# Designing a minibinder for a helix-turn-helix protein from Burkholderiales

Target sequence: MDNKNTATQQASARQLIADIKAATGLSEAQIAKRLGISQPTVNRIVNGQGDCKTSTWMAITVLHQQVCLRPAPGNH

Starting minibinder: SLKDEKVERRMRRLLRENPDISDKEFKKEVDKNRASNERIFMRLLAEMGIASESEAKKVIEEDPDGFLPVGRIILASPQ

The structures and binding effects described here may be plausible, but all are computed and none is measured.

## 1. What happens with I to V at positions 73 and 74 of the binder?

The design ranks higher than the start and becomes the baseline, the running best that receives further edits. In binder helix 5, V73 keeps the packing on target L35 and V62 and the backbone hydrogen bond to Q66, while trading A59 for L63. V74 still rests on target V62. Shorter side chains may fit this hydrophobic patch better, though neither edit can be credited alone.

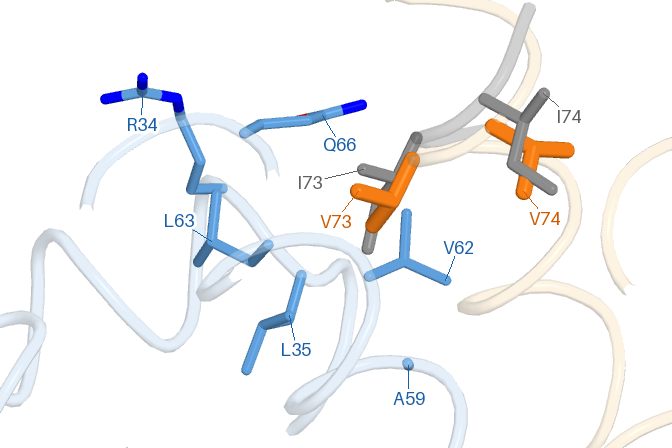
I to V at positions 73 and 74 near target L35, V62 and L63, with old side chains gray, new ones orange and target residues blue. These views use one predicted model apiece and draw its polar contacts as dashes; a bond that most other predictions lack is treated as absent in the text.

## 2. What does S to G at position 77 do?

This edit is predicted to strengthen binding and joins the baseline. Either residue in this binder loop only grazes target Q66, while binder D20 gains contact with target K33. Glycine may let the loop settle more easily, but the contacts offer no clear explanation.

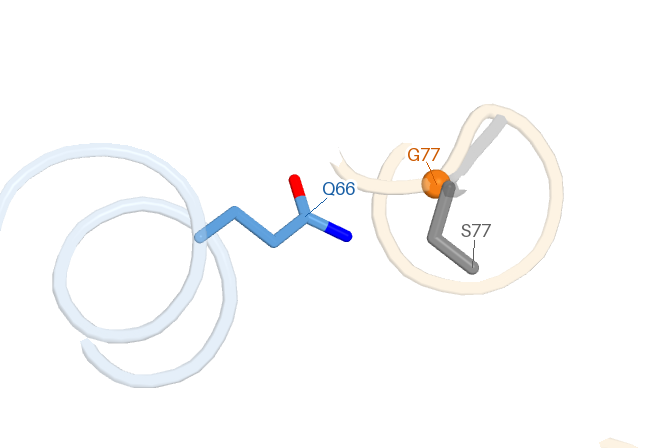
S to G at position 77, beside target Q66.

## 3. How does I to F at position 50 fare?

The design ranks far lower than the baseline. This loop position touches target T61, V62 and Q65 with either side chain, but binder M48 loses its packing and backbone hydrogen bond to Q65, and binder F67 leaves target M58. The rigid ring probably displaces its neighbors.

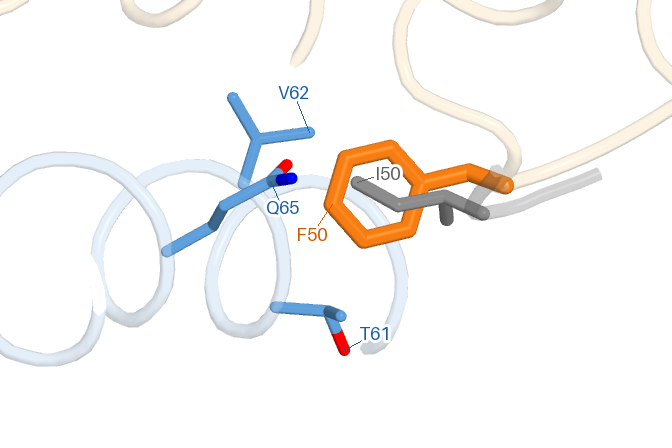
I to F at position 50, with target T61, V62 and Q65.

## 4. What follows from D to H at position 63?

By the model, this design is much less likely to bind. From a binder loop, D63 forms a salt bridge with target K53 and a hydrogen bond to S55, whereas H63 holds no lasting contact. Histidine lacks the negative charge that complements lysine, which likely explains the drop.

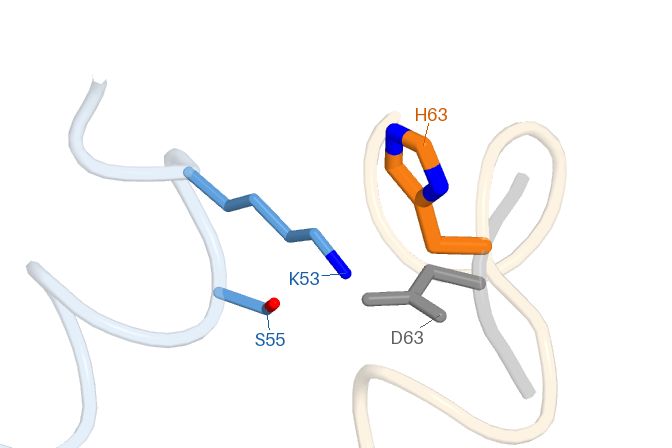
D to H at position 63, with target K53 and S55.

## 5. What about P to W at position 69?

The ranking hardly moves, so the baseline stays. In helix 5, P69 lies against target I37. W69 instead packs on target L35 and G36 and hydrogen-bonds to the backbone of R34 and L35. Binder D20 loses its salt bridge to target K33, however, so gains and losses may cancel.

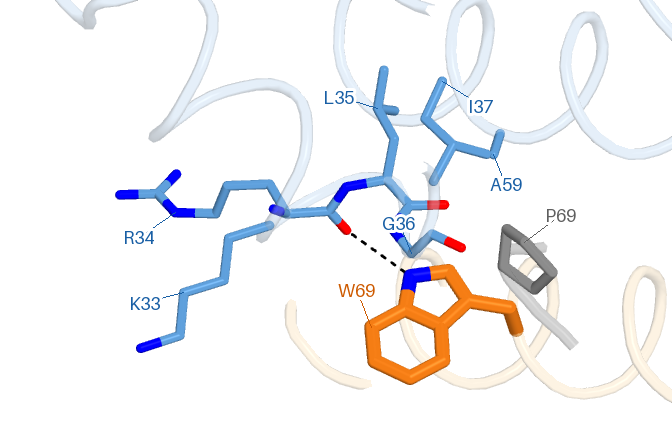
P to W at position 69, with target residues including R34, L35, G36 and I37.

## 6. What does D to Y at position 23 bring?

A much weaker binder is expected. D23, in helix 2, sits against target G36. Tyrosine may be too bulky there, but the model cannot place this variant reliably on the target, so its contacts are unknown.

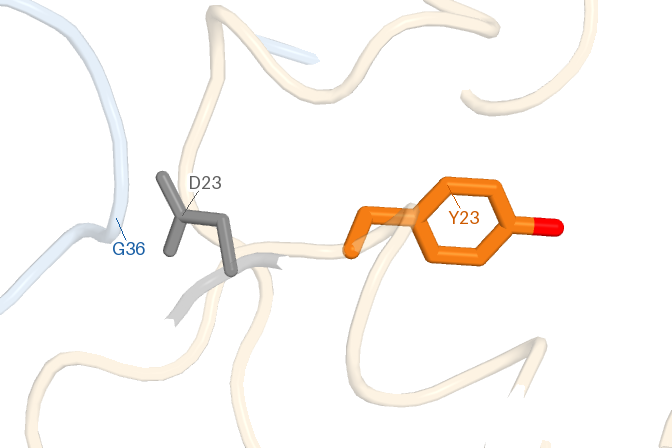
D to Y at position 23 near target G36, with the variant overlaid on the earlier design's pose.

## 7. How do F to Y at position 67 and G to H at position 77 fare together?

The pair ranks far below the baseline. In helix 5, F67 packs on target M58, a contact Y67 does not sustain. H77 presses on target Q66, which glycine only brushes. A polar hydroxyl beside methionine or extra bulk in the loop could be responsible.

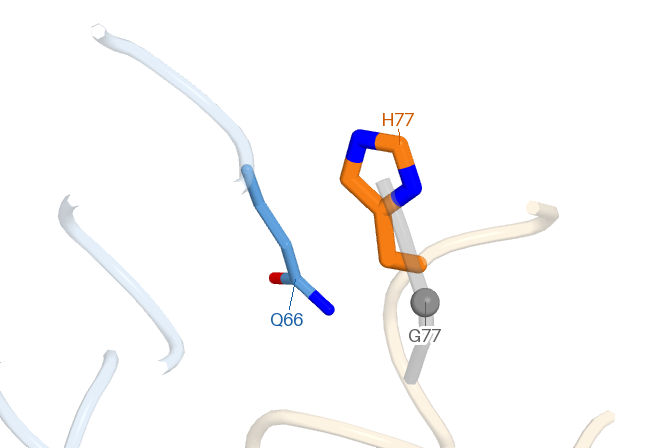
G to H at position 77, beside target Q66.

## 8. What is the effect of R to Y at position 72?

The edit is predicted to weaken binding. From helix 5, R72 skims target K33 through G36, while Y72 packs against R34, L35 and G36. Binder D20 and D23 lose their contacts with target K33 and G36, respectively, so the ring may gain its place at their expense.

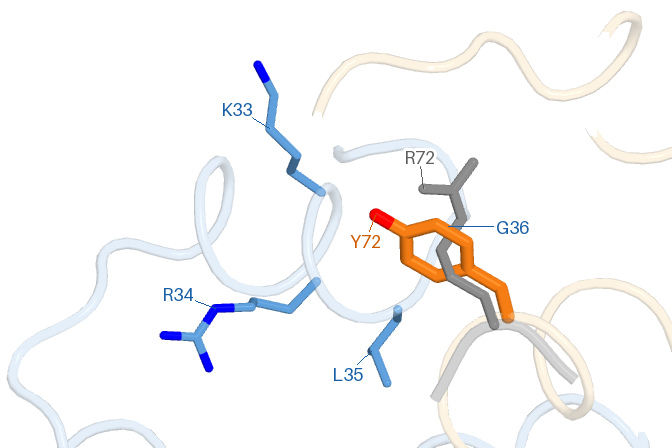
R to Y at position 72, with target K33, R34, L35 and G36.

## 9. What happens with P to R at position 69?

This design is expected to be a stronger binder and becomes the baseline. R69 gives up proline's contact with target I37 to pack on G36 and hydrogen-bond to its backbone, despite lying near the like-charged target K53. Binder I50 gains target M58 and binder V70 gains target S55, while D20 and D23 of the binder lose packing.

A long, flexible hydrogen-bond donor may suit this target loop. Tryptophan also bonded to nearby backbone without ranking higher, so such a bond alone seems insufficient.

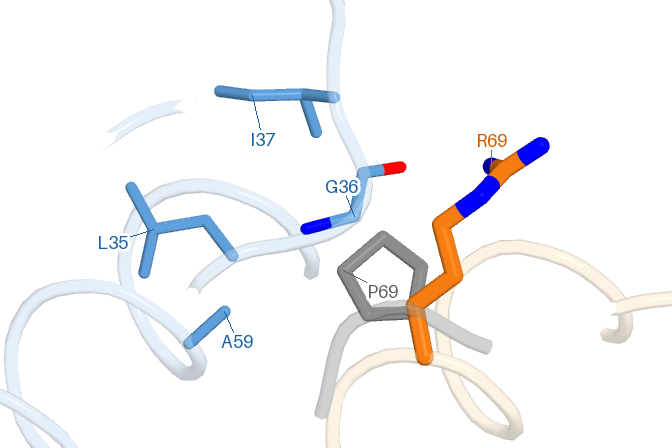
P to R at position 69, with target L35, G36, I37 and A59.

## 10. What do I to L at position 21 and A to K at position 35 change?

Predicted binding stays about level, and neither edit is kept. These binder positions, in a loop and helix 3 respectively, have no lasting target contact before or after, which probably explains the tolerance.

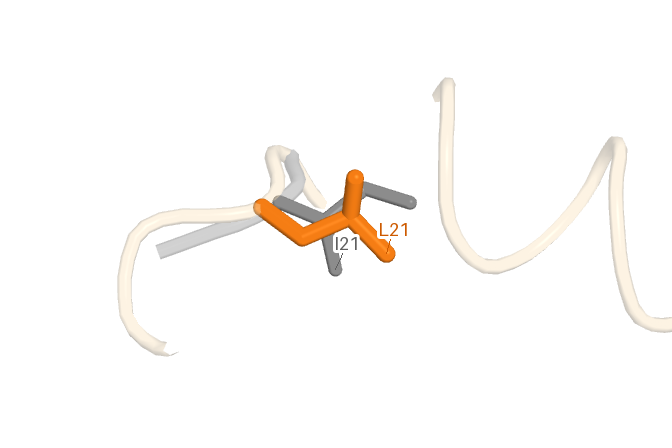
I to L at position 21, with no target residue near enough to draw.

## 11. How does V to M at position 59 turn out?

It ranks lower than the baseline. In helix 4, V59 fits against target T54, S55 and M58. Methionine keeps S55 and M58 but loses T54, suggesting that a compact, branched side chain suits the site better than a long one.

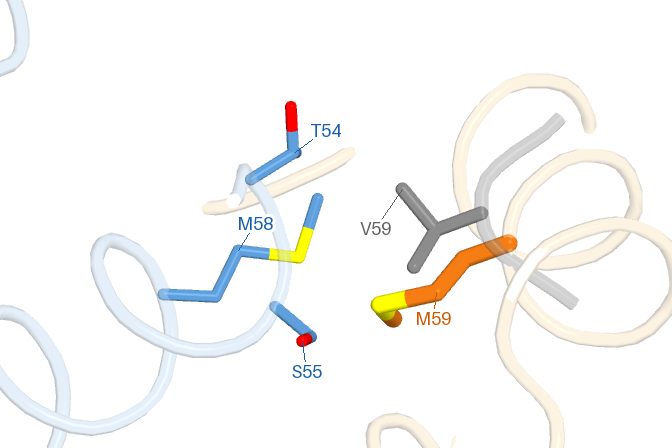
V to M at position 59, with target T54, S55 and M58.

## 12. What comes of L to F at position 45 with V to G at position 73?

The model makes this design far less likely to bind. In helix 3, L45 just reaches target V62, whereas F45 packs on M58, and binder V59 loses that partner. G73 keeps the backbone bond to target Q66 but has no side chain to cover L35, V62 and L63. The uncovered patch is a plausible cause, though F45 may contribute.

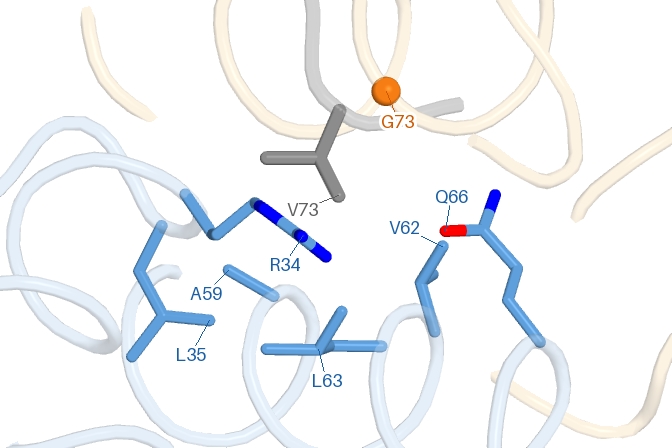
V to G at position 73, with target residues including L35, V62, L63 and Q66.

## 13. What does D to A at position 65 do?

The design ranks about even with the baseline and is not carried forward. Although this position lies in helix 5, neither side chain engages the target steadily, so its charge appears to matter little.

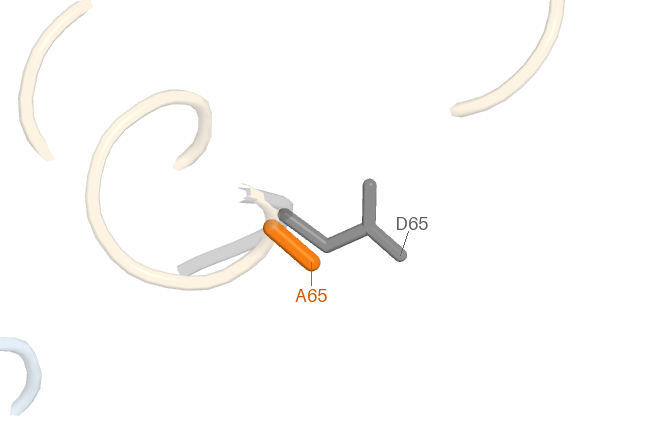
D to A at position 65, with no target residue in drawing range.

## 14. What about R to L at position 69 with V to N at position 73?

Together they are predicted to weaken binding. L69 packs on target G36, I37 and A59 but cannot make arginine's hydrogen bond. N73 gains a bond to the backbone of target L35 and keeps V62 and Q66, yet loses L63. Either the missing donor at 69 or a polar group on the hydrophobic patch could be the cost.

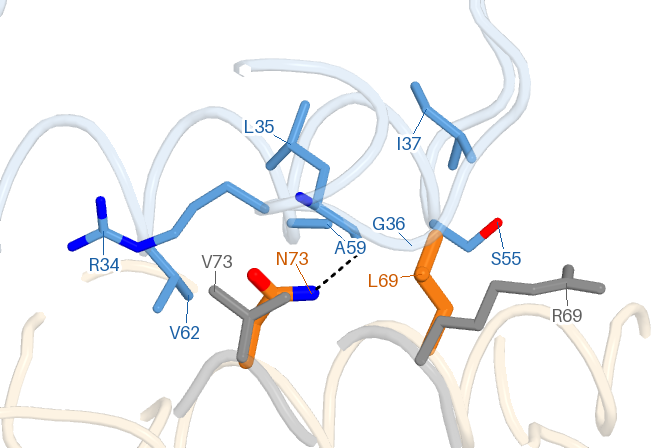
R to L at position 69 and V to N at position 73, with target residues including L35, G36, I37 and V62.

## 15. What is the effect of V to D at position 73?

This design ranks far lower. The backbone bond to target Q66 survives, but all packing on L35, V62 and L63 disappears. A charged group is costly to bury among nonpolar residues, and this lone edit supports the inference that position 73 needs a hydrophobic side chain.

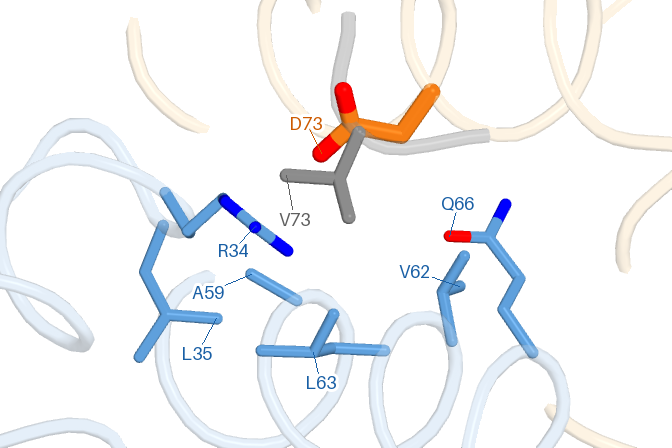
V to D at position 73, with target residues including L35, V62, L63 and Q66.

## 16. How does M to L at position 11 fare?

Expected binding is essentially unchanged, and the baseline stands. Neither residue in helix 1 holds a target contact. Binder V74 gains a backbone hydrogen bond to target Q66, with no evident benefit.

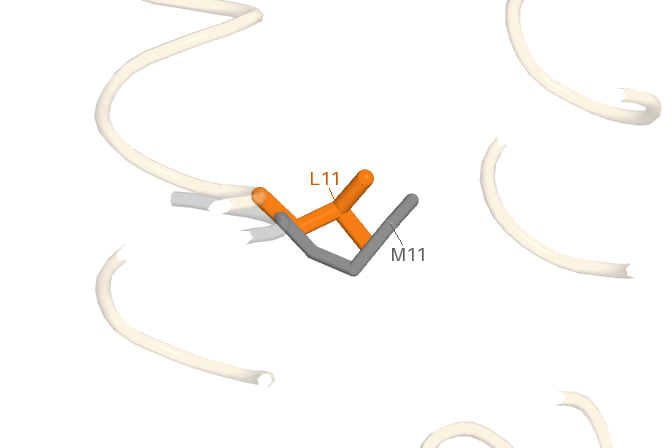
M to L at position 11, with no target residue close enough to show.

## 17. What follows from R to V at position 69 with V to R at position 74?

A weaker binder is expected. V69 still touches target G36 but loses the hydrogen bond. R74 keeps the packing on target V62 and adds a backbone bond to Q66. The lost bond at 69 or a charge beside nonpolar V62 might explain the result.

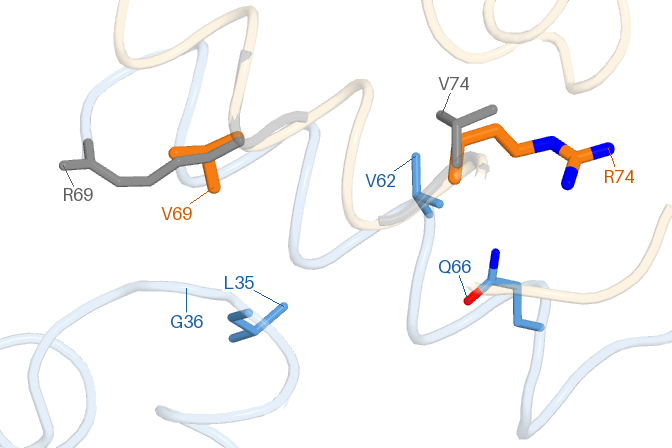
R to V at position 69 and V to R at position 74, with target L35, G36, V62 and Q66.

## 18. What happens with V to F at position 59 and G to S at position 77?

The design falls far lower in the ranking. Like methionine, F59 keeps target S55 and M58 but loses T54. S77 leans on target Q66 more than glycine does. Enlarging 59 and having serine at 77 each ranked lower on their own, so both may contribute.

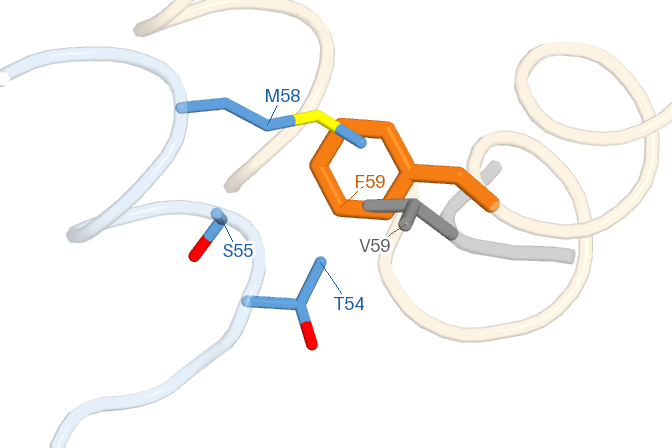
V to F at position 59, with target T54, S55 and M58.

## 19. What does R to K at position 69 change?

By the model, the design is about as likely to bind, so arginine stays. K69 preserves the packing on target G36 and the bond to its backbone, without arginine's close approach to target K53. The two long, positively charged donors seem interchangeable here.

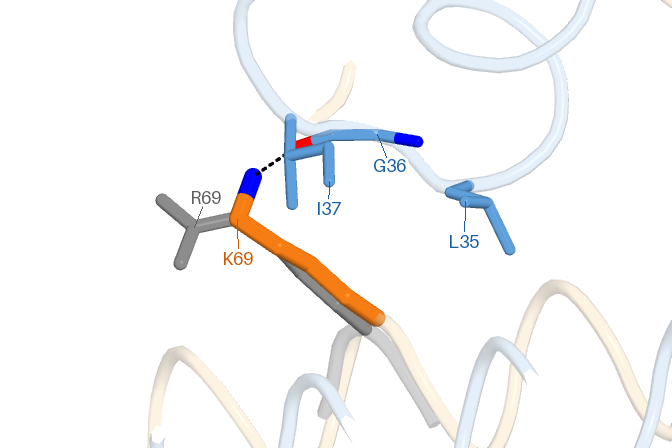
R to K at position 69, with target L35, G36 and I37.

## The best design overall

Design 9 ranks far higher than the start. It carries P to R at position 69, I to V at positions 73 and 74, and S to G at position 77.

Final sequence: SLKDEKVERRMRRLLRENPDISDKEFKKEVDKNRASNERIFMRLLAEMGIASESEAKKVIEEDPDGFLRVGRVVLAGPQ

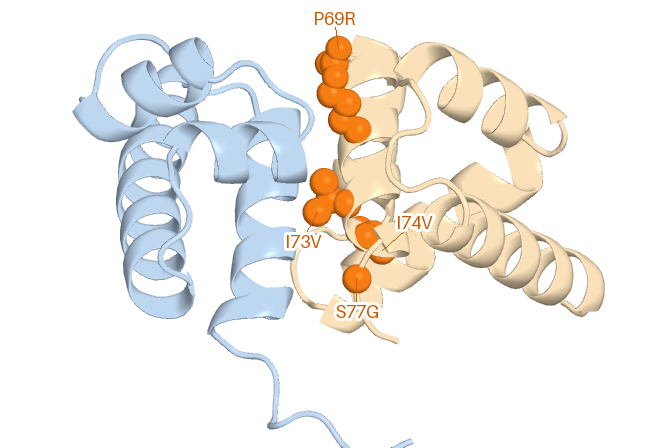
The whole final complex, with the target pale blue, the binder pale orange and side chains that differ from the start as orange spheres.

## What this target wants from a binder

The predictions favor compact hydrophobic side chains on the target's helices. Binder V73 covers target L35, V62 and L63, with binder V74 also on V62. Binder V59 fits target T54, S55 and M58, and binder I50 spans target M58, T61, V62 and Q65. Binder M48 and V70 extend this packing, though neither was varied.

Around that core, the predictions favor aspartate at binder position 63 for target K53 and S55, arginine or lysine at 69 for the backbone of target G36, and glycine at 77. They disfavor aromatic rings at binder positions 23, 50 and 72, larger side chains at 59, and a negative charge, or probably any loss of hydrophobic packing, at 73. The edits tried away from the interface make little predicted difference.